The target is a DUF4936 family protein from Zetaproteobacteria.

Target sequence: MPDAFVWYHASEELEPALLAWMDVVETEAGVRGKLYVRKENEKVTFMECYSDVSSPTILRIEQLAAANTLFTSLTRRCESFIRLDNHAPRYDQ

Starting nanobody binder, numbered sequentially along the chain: QLQLVESGGGLVQAGGSMRLSCAASRNIVNYYMGWHRQAPGKQRELVAKILGEGMASADSVKGRFTISRDNTKNTVYLQMNSLKVEDTAVYYCAANLIGSSDEYWGQGTQVTVSS

All structures and outcomes here are computed rather than measured, so each statement about binding is a prediction drawn from a modeled interface.

## Step 1: Tyr32→Val

The edit Tyr32→Val, in the binder's CDR1, is computed to be unfavorable relative to the starting design. Tyr32 only grazes target Glu62 and Ala66, and the valine variant cannot be placed reliably on the target. The tyrosine's reach may matter more than its light contacts suggest. The start remains the running best.

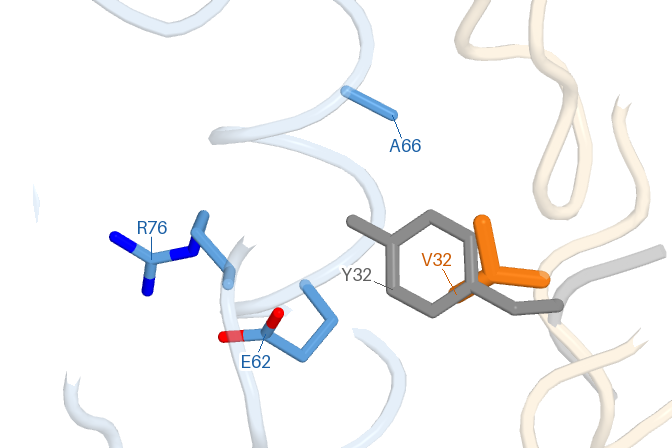
Tyr32→Val is shown near target Glu62, Ala66 and Arg76, with the old side chain gray, the new one orange and target residues blue. In every panel, a dashed line is a polar contact in that particular model; only those that persist from model to model count as bonds in the text.

## Step 2: Lys49→Thr

With Lys49→Thr in CDR2, predicted binding is weaker. The lysine donates a hydrogen bond to the backbone of target Leu74. The variant has no dependable pose, but threonine is plausibly too short to reach this part of the target. Lysine stays.

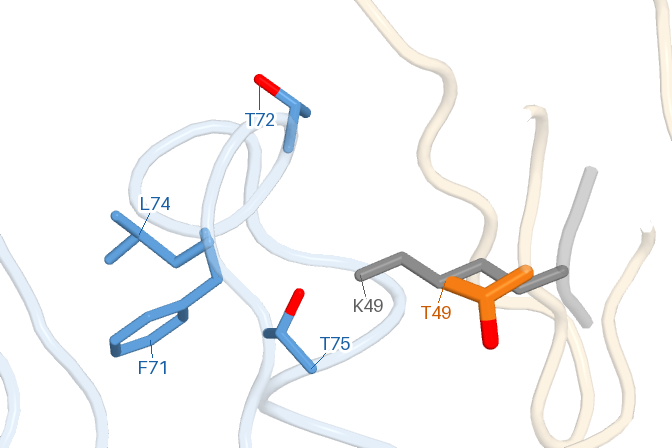
Lys49→Thr appears beside target Phe71, Thr72, Leu74 and Thr75.

## Step 3: Gly54→Asp

Gly54→Asp in CDR2 is inferior by the score and is dropped. Glycine lightly touches the target helix at Ala66 and Ala67. Where aspartate would sit is uncertain, but it may crowd these small nonpolar residues, which offer its charge no partner.

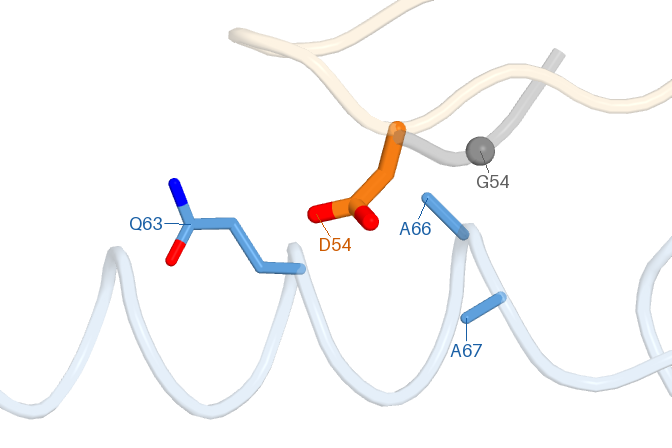
Gly54→Asp is shown with target Gln63, Ala66 and Ala67.

## Step 4: Gly99→Asp

A binder carrying Gly99→Asp in CDR3 is predicted to bind more weakly. Gly99 forms backbone-to-backbone hydrogen bonds with Cys78 and Ser80 in a target strand, whereas the variant finds no convincing placement. Glycine's small size and conformational freedom may allow the backbones to pair, and it is retained.

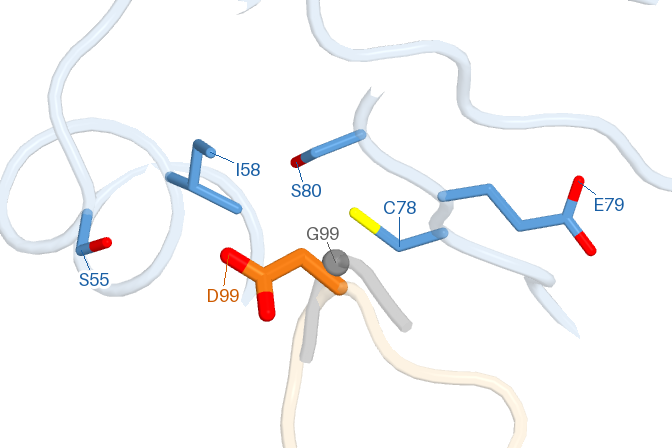
Gly99→Asp is shown with target Ile58, Cys78, Glu79 and Ser80.

## Step 5: Leu51→Asn

Predicted binding is weaker after Leu51→Asn in CDR2, so leucine stays. It rests against Leu59, Glu62 and Gln63 on the target helix, where even the polar residues offer methylene groups for packing. The new contacts are unresolved, but asparagine's polar amide probably suits that surface less well.

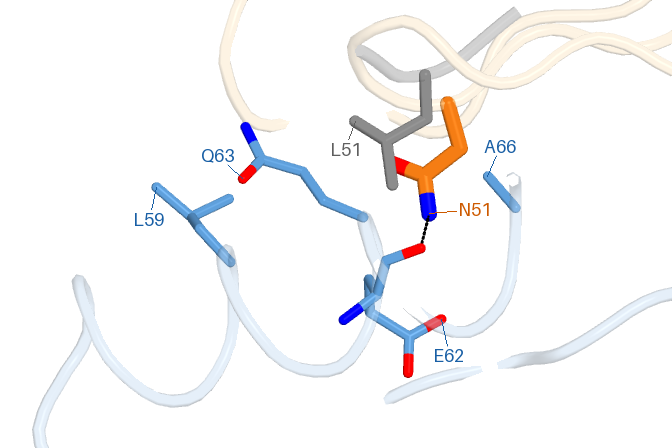
Leu51→Asn appears against target Leu59, Glu62, Gln63 and Ala66.

## Step 6: Met55→Thr

Met55→Thr in CDR2 leaves predicted binding about the same. Methionine makes only glancing contact with target Ala66, which suggests that it contributes little, although the threonine variant's pose is uncertain. The edit is not carried forward.

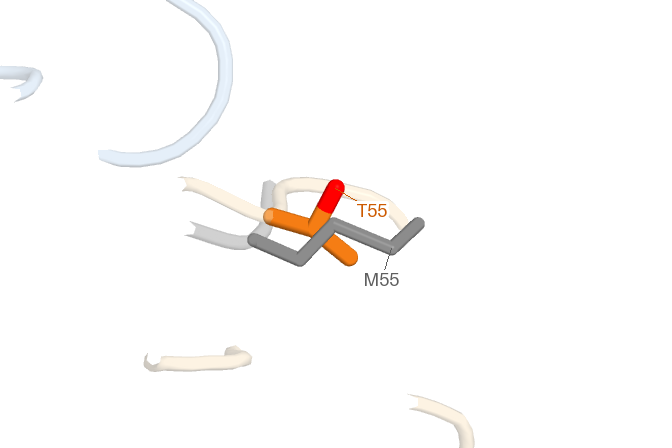
Met55→Thr is shown with no target residue close enough to be drawn.

## Step 7: Gly54→Leu

Gly54→Leu is computed to be unfavorable. Glycine's light contact with target Ala66 and Ala67 gives way to a complex that cannot be modeled confidently. Since both a charged and a hydrophobic replacement fare worse, limited space or loop shape is a likelier cause than charge alone. Glycine stays.

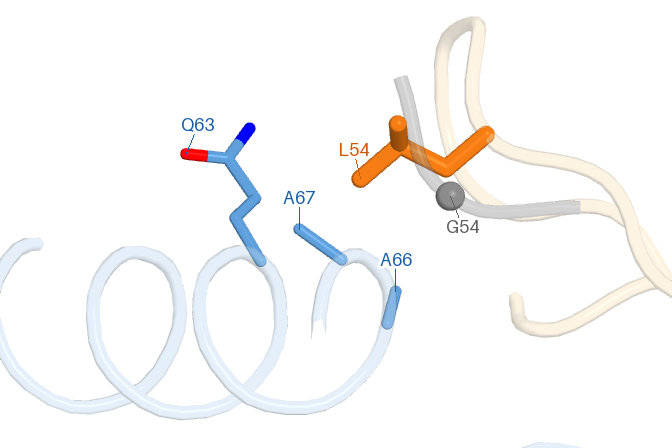
Gly54→Leu appears near target Gln63, Ala66 and Ala67.

## Step 8: Lys49→His and Ala56→Leu

Together, the CDR2 edits Lys49→His and Ala56→Leu are inferior by the score, and neither is kept. In the running best, Lys49 bonds to the backbone of target Leu74 and Ala56 brushes target Thr72. Histidine might fall short or leucine might crowd the target loop, but the pose is unreliable and their effects cannot be separated.

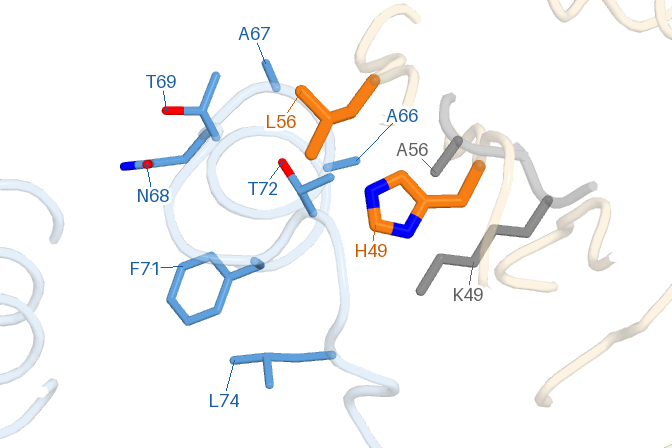
Lys49→His and Ala56→Leu are shown with target residues including Ala66, Thr72 and Leu74.

## Step 9: Leu51→Tyr and Gly99→Gln

The variant with Leu51→Tyr and Gly99→Gln is predicted to bind more weakly and is set aside. It alters both a residue lying on the target helix and one paired with the target strand, and no clear pose results. Step 4 suggests that losing glycine could be enough, so tyrosine's own effect is unknown.

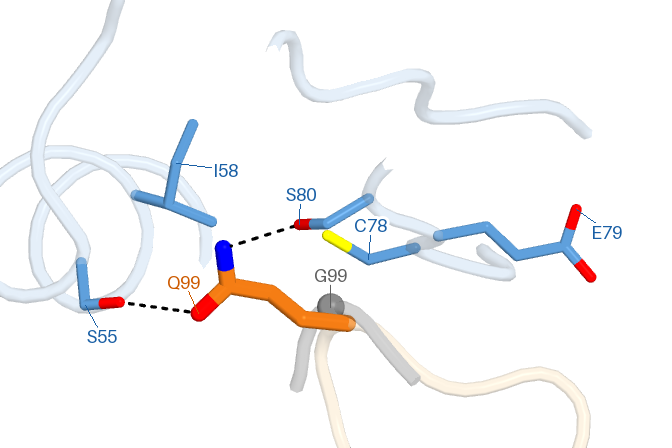
Gly99→Gln appears with target Ile58, Cys78, Glu79 and Ser80.

## Step 10: Tyr32→Asp

Tyr32→Asp gives weaker predicted binding. The variant's placement is uncertain, though aspartate could bring a negative charge near target Glu62, which tyrosine lightly touches. Neutral valine also fares worse, so loss of the large phenolic side chain is the simpler inference. Tyrosine stays.

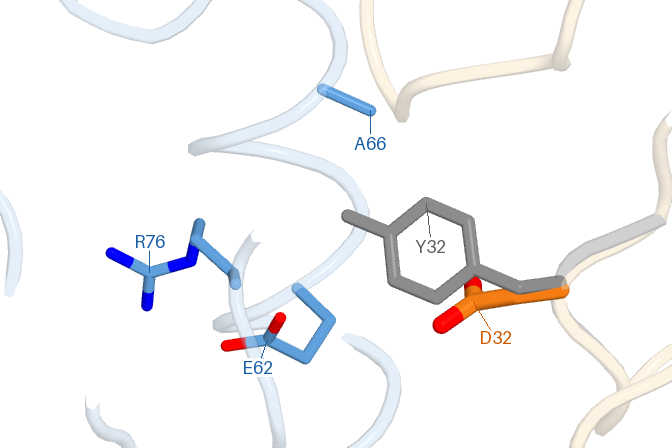
Tyr32→Asp, laid onto the earlier design's pose, is shown near target Glu62, Ala66 and Arg76.

## Step 11: Ile98→Leu and Gly99→Ser

The CDR3 pair Ile98→Leu and Gly99→Ser is computed to be unfavorable and is discarded. Ile98 nestles against target Ile58 and Glu62, while Gly99 pairs with the target strand. The variant lacks a trustworthy pose. These modest edits may disturb a closely fitted segment, but neither can be blamed individually.

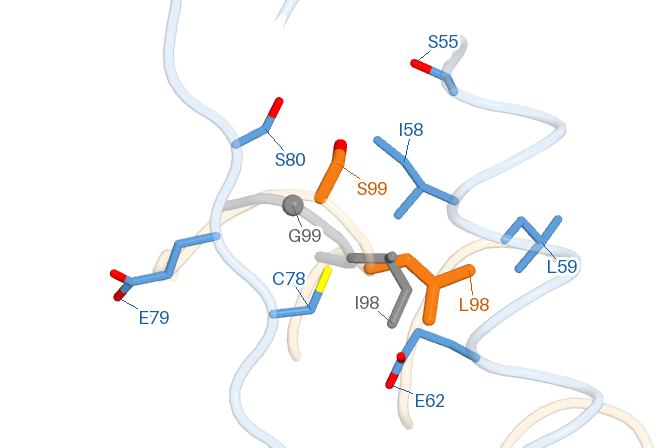
Ile98→Leu and Gly99→Ser, laid onto the earlier design's pose, appear with target Ile58, Glu62, Cys78 and Ser80.

## Step 12: Leu51→Phe

With Leu51→Phe, predicted binding is essentially unchanged. Phenylalanine keeps the packing against target Glu62 and Gln63 and trades Leu59 for Ala66. Binder Asn30 now meets target Leu59, and binder Tyr32 packs and hydrogen-bonds with target Glu62. The site seems to accept either hydrophobic side chain, but the added contacts bring no net gain, so the start remains the running best.

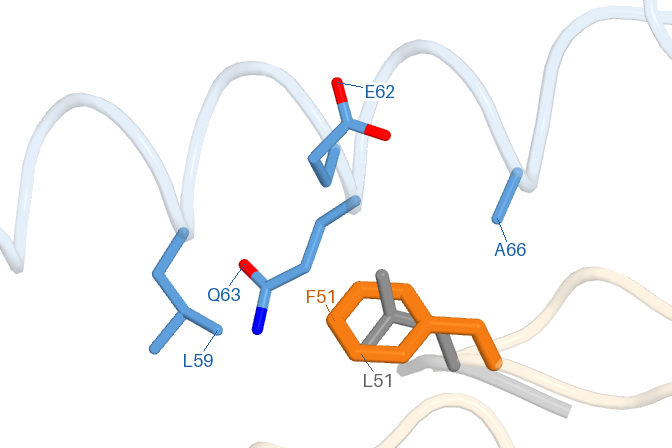
Leu51→Phe is shown against target Leu59, Glu62, Gln63 and Ala66.

## Step 13: Ser101→Gly

Ser101→Gly in CDR3 is superior by the score and becomes the running best. Serine and glycine alike only skim target Glu79, so the local contacts do not explain the result. Elsewhere, binder Leu51 gains packing against target Ala66, perhaps because a more flexible CDR3 lets the nanobody settle differently.

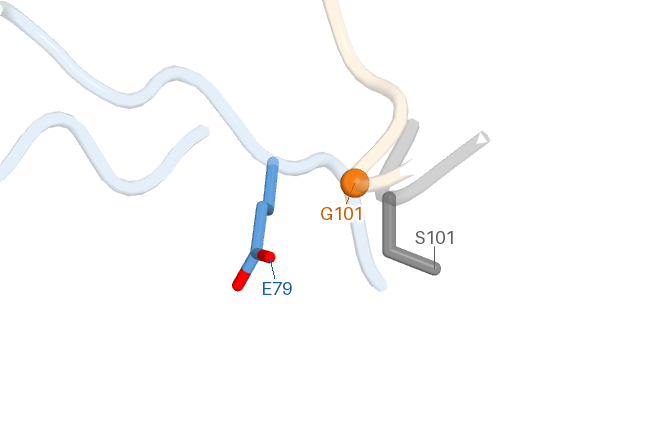
Ser101→Gly appears beside target Glu79.

## Step 14: Lys49→Trp and Leu97→Glu

With Lys49→Trp in CDR2 and Leu97→Glu in CDR3, the binder is predicted to bind more tightly, and both edits are carried forward. Tryptophan replaces the hydrogen bond to target Leu74 with packing against target Ala66 and Thr72, whose methyl groups suit a broad ring. Glu97 just reaches target Cys78, whereas leucine had no consistent contact.

The rest of the interface shifts too. Binder Tyr32 gains packing and a hydrogen bond with target Glu62, and binder Ile98 exchanges target Ile58 and Leu59 for Cys78. Binder Ser100 loses its backbone hydrogen bond to that cysteine. The tryptophan packing is a plausible contributor, but neither edit is tested alone.

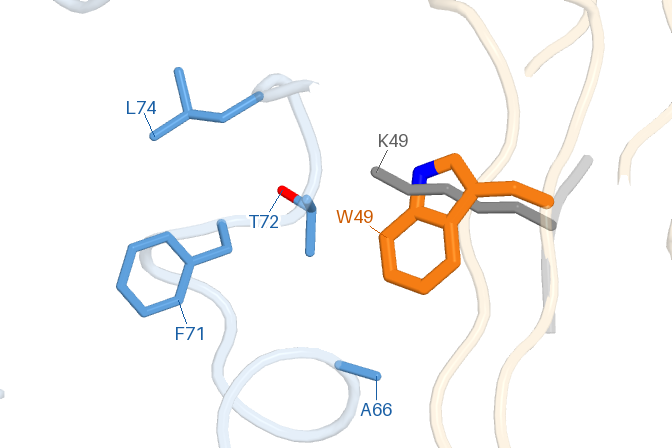
Lys49→Trp is shown with target Ala66, Phe71, Thr72 and Leu74.

## Step 15: Asn96→Arg

Predicted binding is stronger with Asn96→Arg in CDR3, which joins the running best. Asparagine scarcely contacts target Arg77, while the longer arginine hydrogen-bonds to the backbone of target Arg76. This puts its positive charge close to that of target Arg77, but binder Glu103 also gains a salt bridge with Arg77. The new attractions appear to outweigh the repulsion.

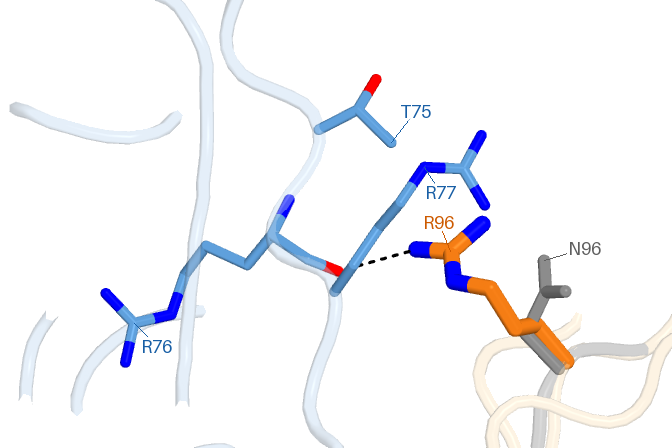
Asn96→Arg appears near target Thr75, Arg76 and Arg77.

## Step 16: Ile98→Trp

Ile98→Trp is computed to be strongly unfavorable. Isoleucine fits against both Glu62 on the target helix and Cys78 on the target strand, while the tryptophan variant cannot be positioned with confidence. Its ring is probably too bulky for the space between them. Isoleucine stays.

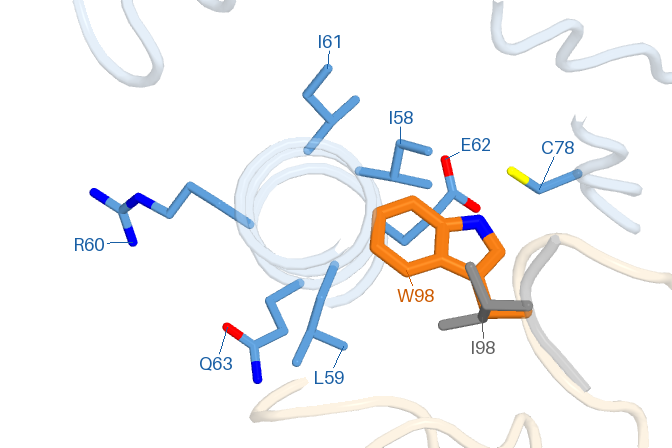
Ile98→Trp, laid onto the earlier design's pose, is shown among target residues including Ile58, Glu62 and Cys78.

## Step 17: Ser57→Thr

Ser57→Thr in CDR2 is about equal to the running best by the score and is not adopted. Neither residue makes lasting contact with the target, so the extra methyl group presumably has little to act on.

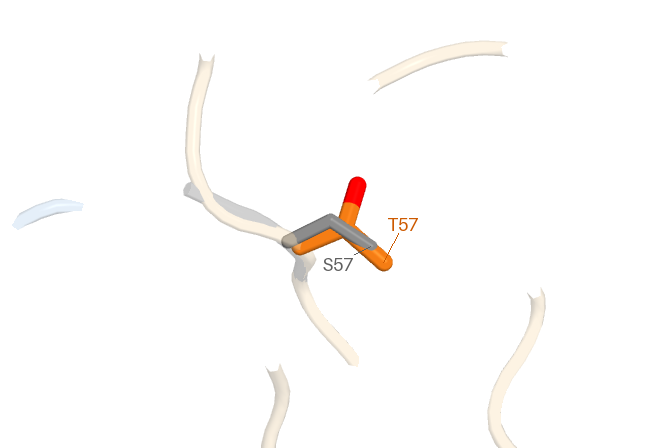
Ser57→Thr appears with no target residue near enough to be drawn.

## Step 18: Glu103→Tyr

After Glu103→Tyr in CDR3, predicted binding is far weaker. The salt bridge to target Arg77 disappears, and tyrosine makes no stable contact in its place. Binder Arg96 also no longer lies close to target Arg77, but any relief from repulsion evidently fails to compensate. Glutamate is retained.

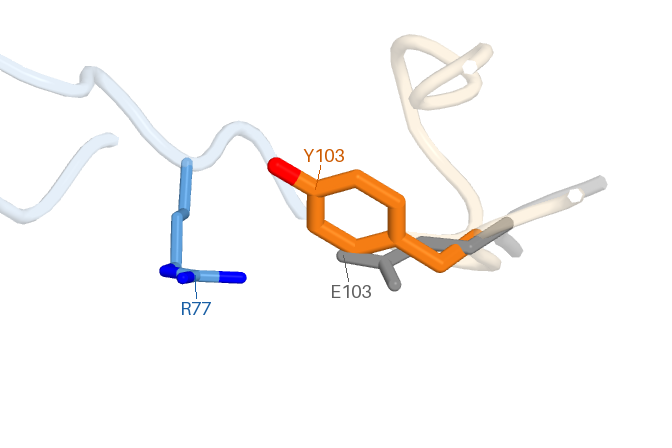
Glu103→Tyr is shown beside target Arg77.

## What the predictions favor

The best design overall carries Lys49→Trp, Asn96→Arg, Leu97→Glu and Ser101→Gly. It is predicted to bind far more tightly than the start, with moderate confidence in its modeled interface.

Final sequence: QLQLVESGGGLVQAGGSMRLSCAASRNIVNYYMGWHRQAPGKQRELVAWILGEGMASADSVKGRFTISRDNTKNTVYLQMNSLKVEDTAVYYCAAREIGSGDEYWGQGTQVTVSS

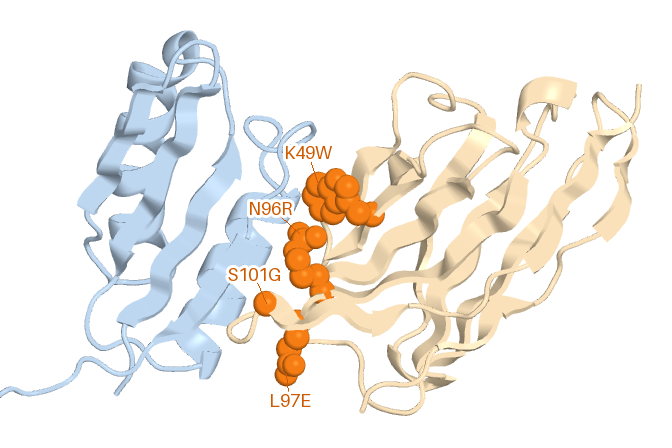
The final complex shows the target in pale blue and the binder in pale orange, with side chains that differ from the start as orange spheres.

Along the target helix and adjoining loop, the predictions favor aromatic and hydrophobic side chains. Binder Tyr32 supplies packing and a hydrogen bond to target Glu62, and leucine or phenylalanine at binder position 51 covers target Glu62, Gln63 and Ala66. Binder Trp49, assessed only alongside Glu97, lies against target Ala66 and Thr72, with binder Ala56 also meeting that threonine.

Along the target strand, they favor close fit and polar pairing. Binder Ile98 rests between target Glu62 and Cys78, binder Gly99 pairs with the backbone of target Cys78 and Ser80, and glycine is preferred to serine at binder position 101. A long hydrogen-bond donor, binder Arg96, reaches the backbone of target Arg76, while the acidic binder Glu103 complements target Arg77.

In the binder, the predictions argue against short side chains at 32 and 49, a small polar one at 51, and replacing glycine at 54 or 99. The largest computed penalties come from a bulky ring at 98 and from losing the carboxylate at 103.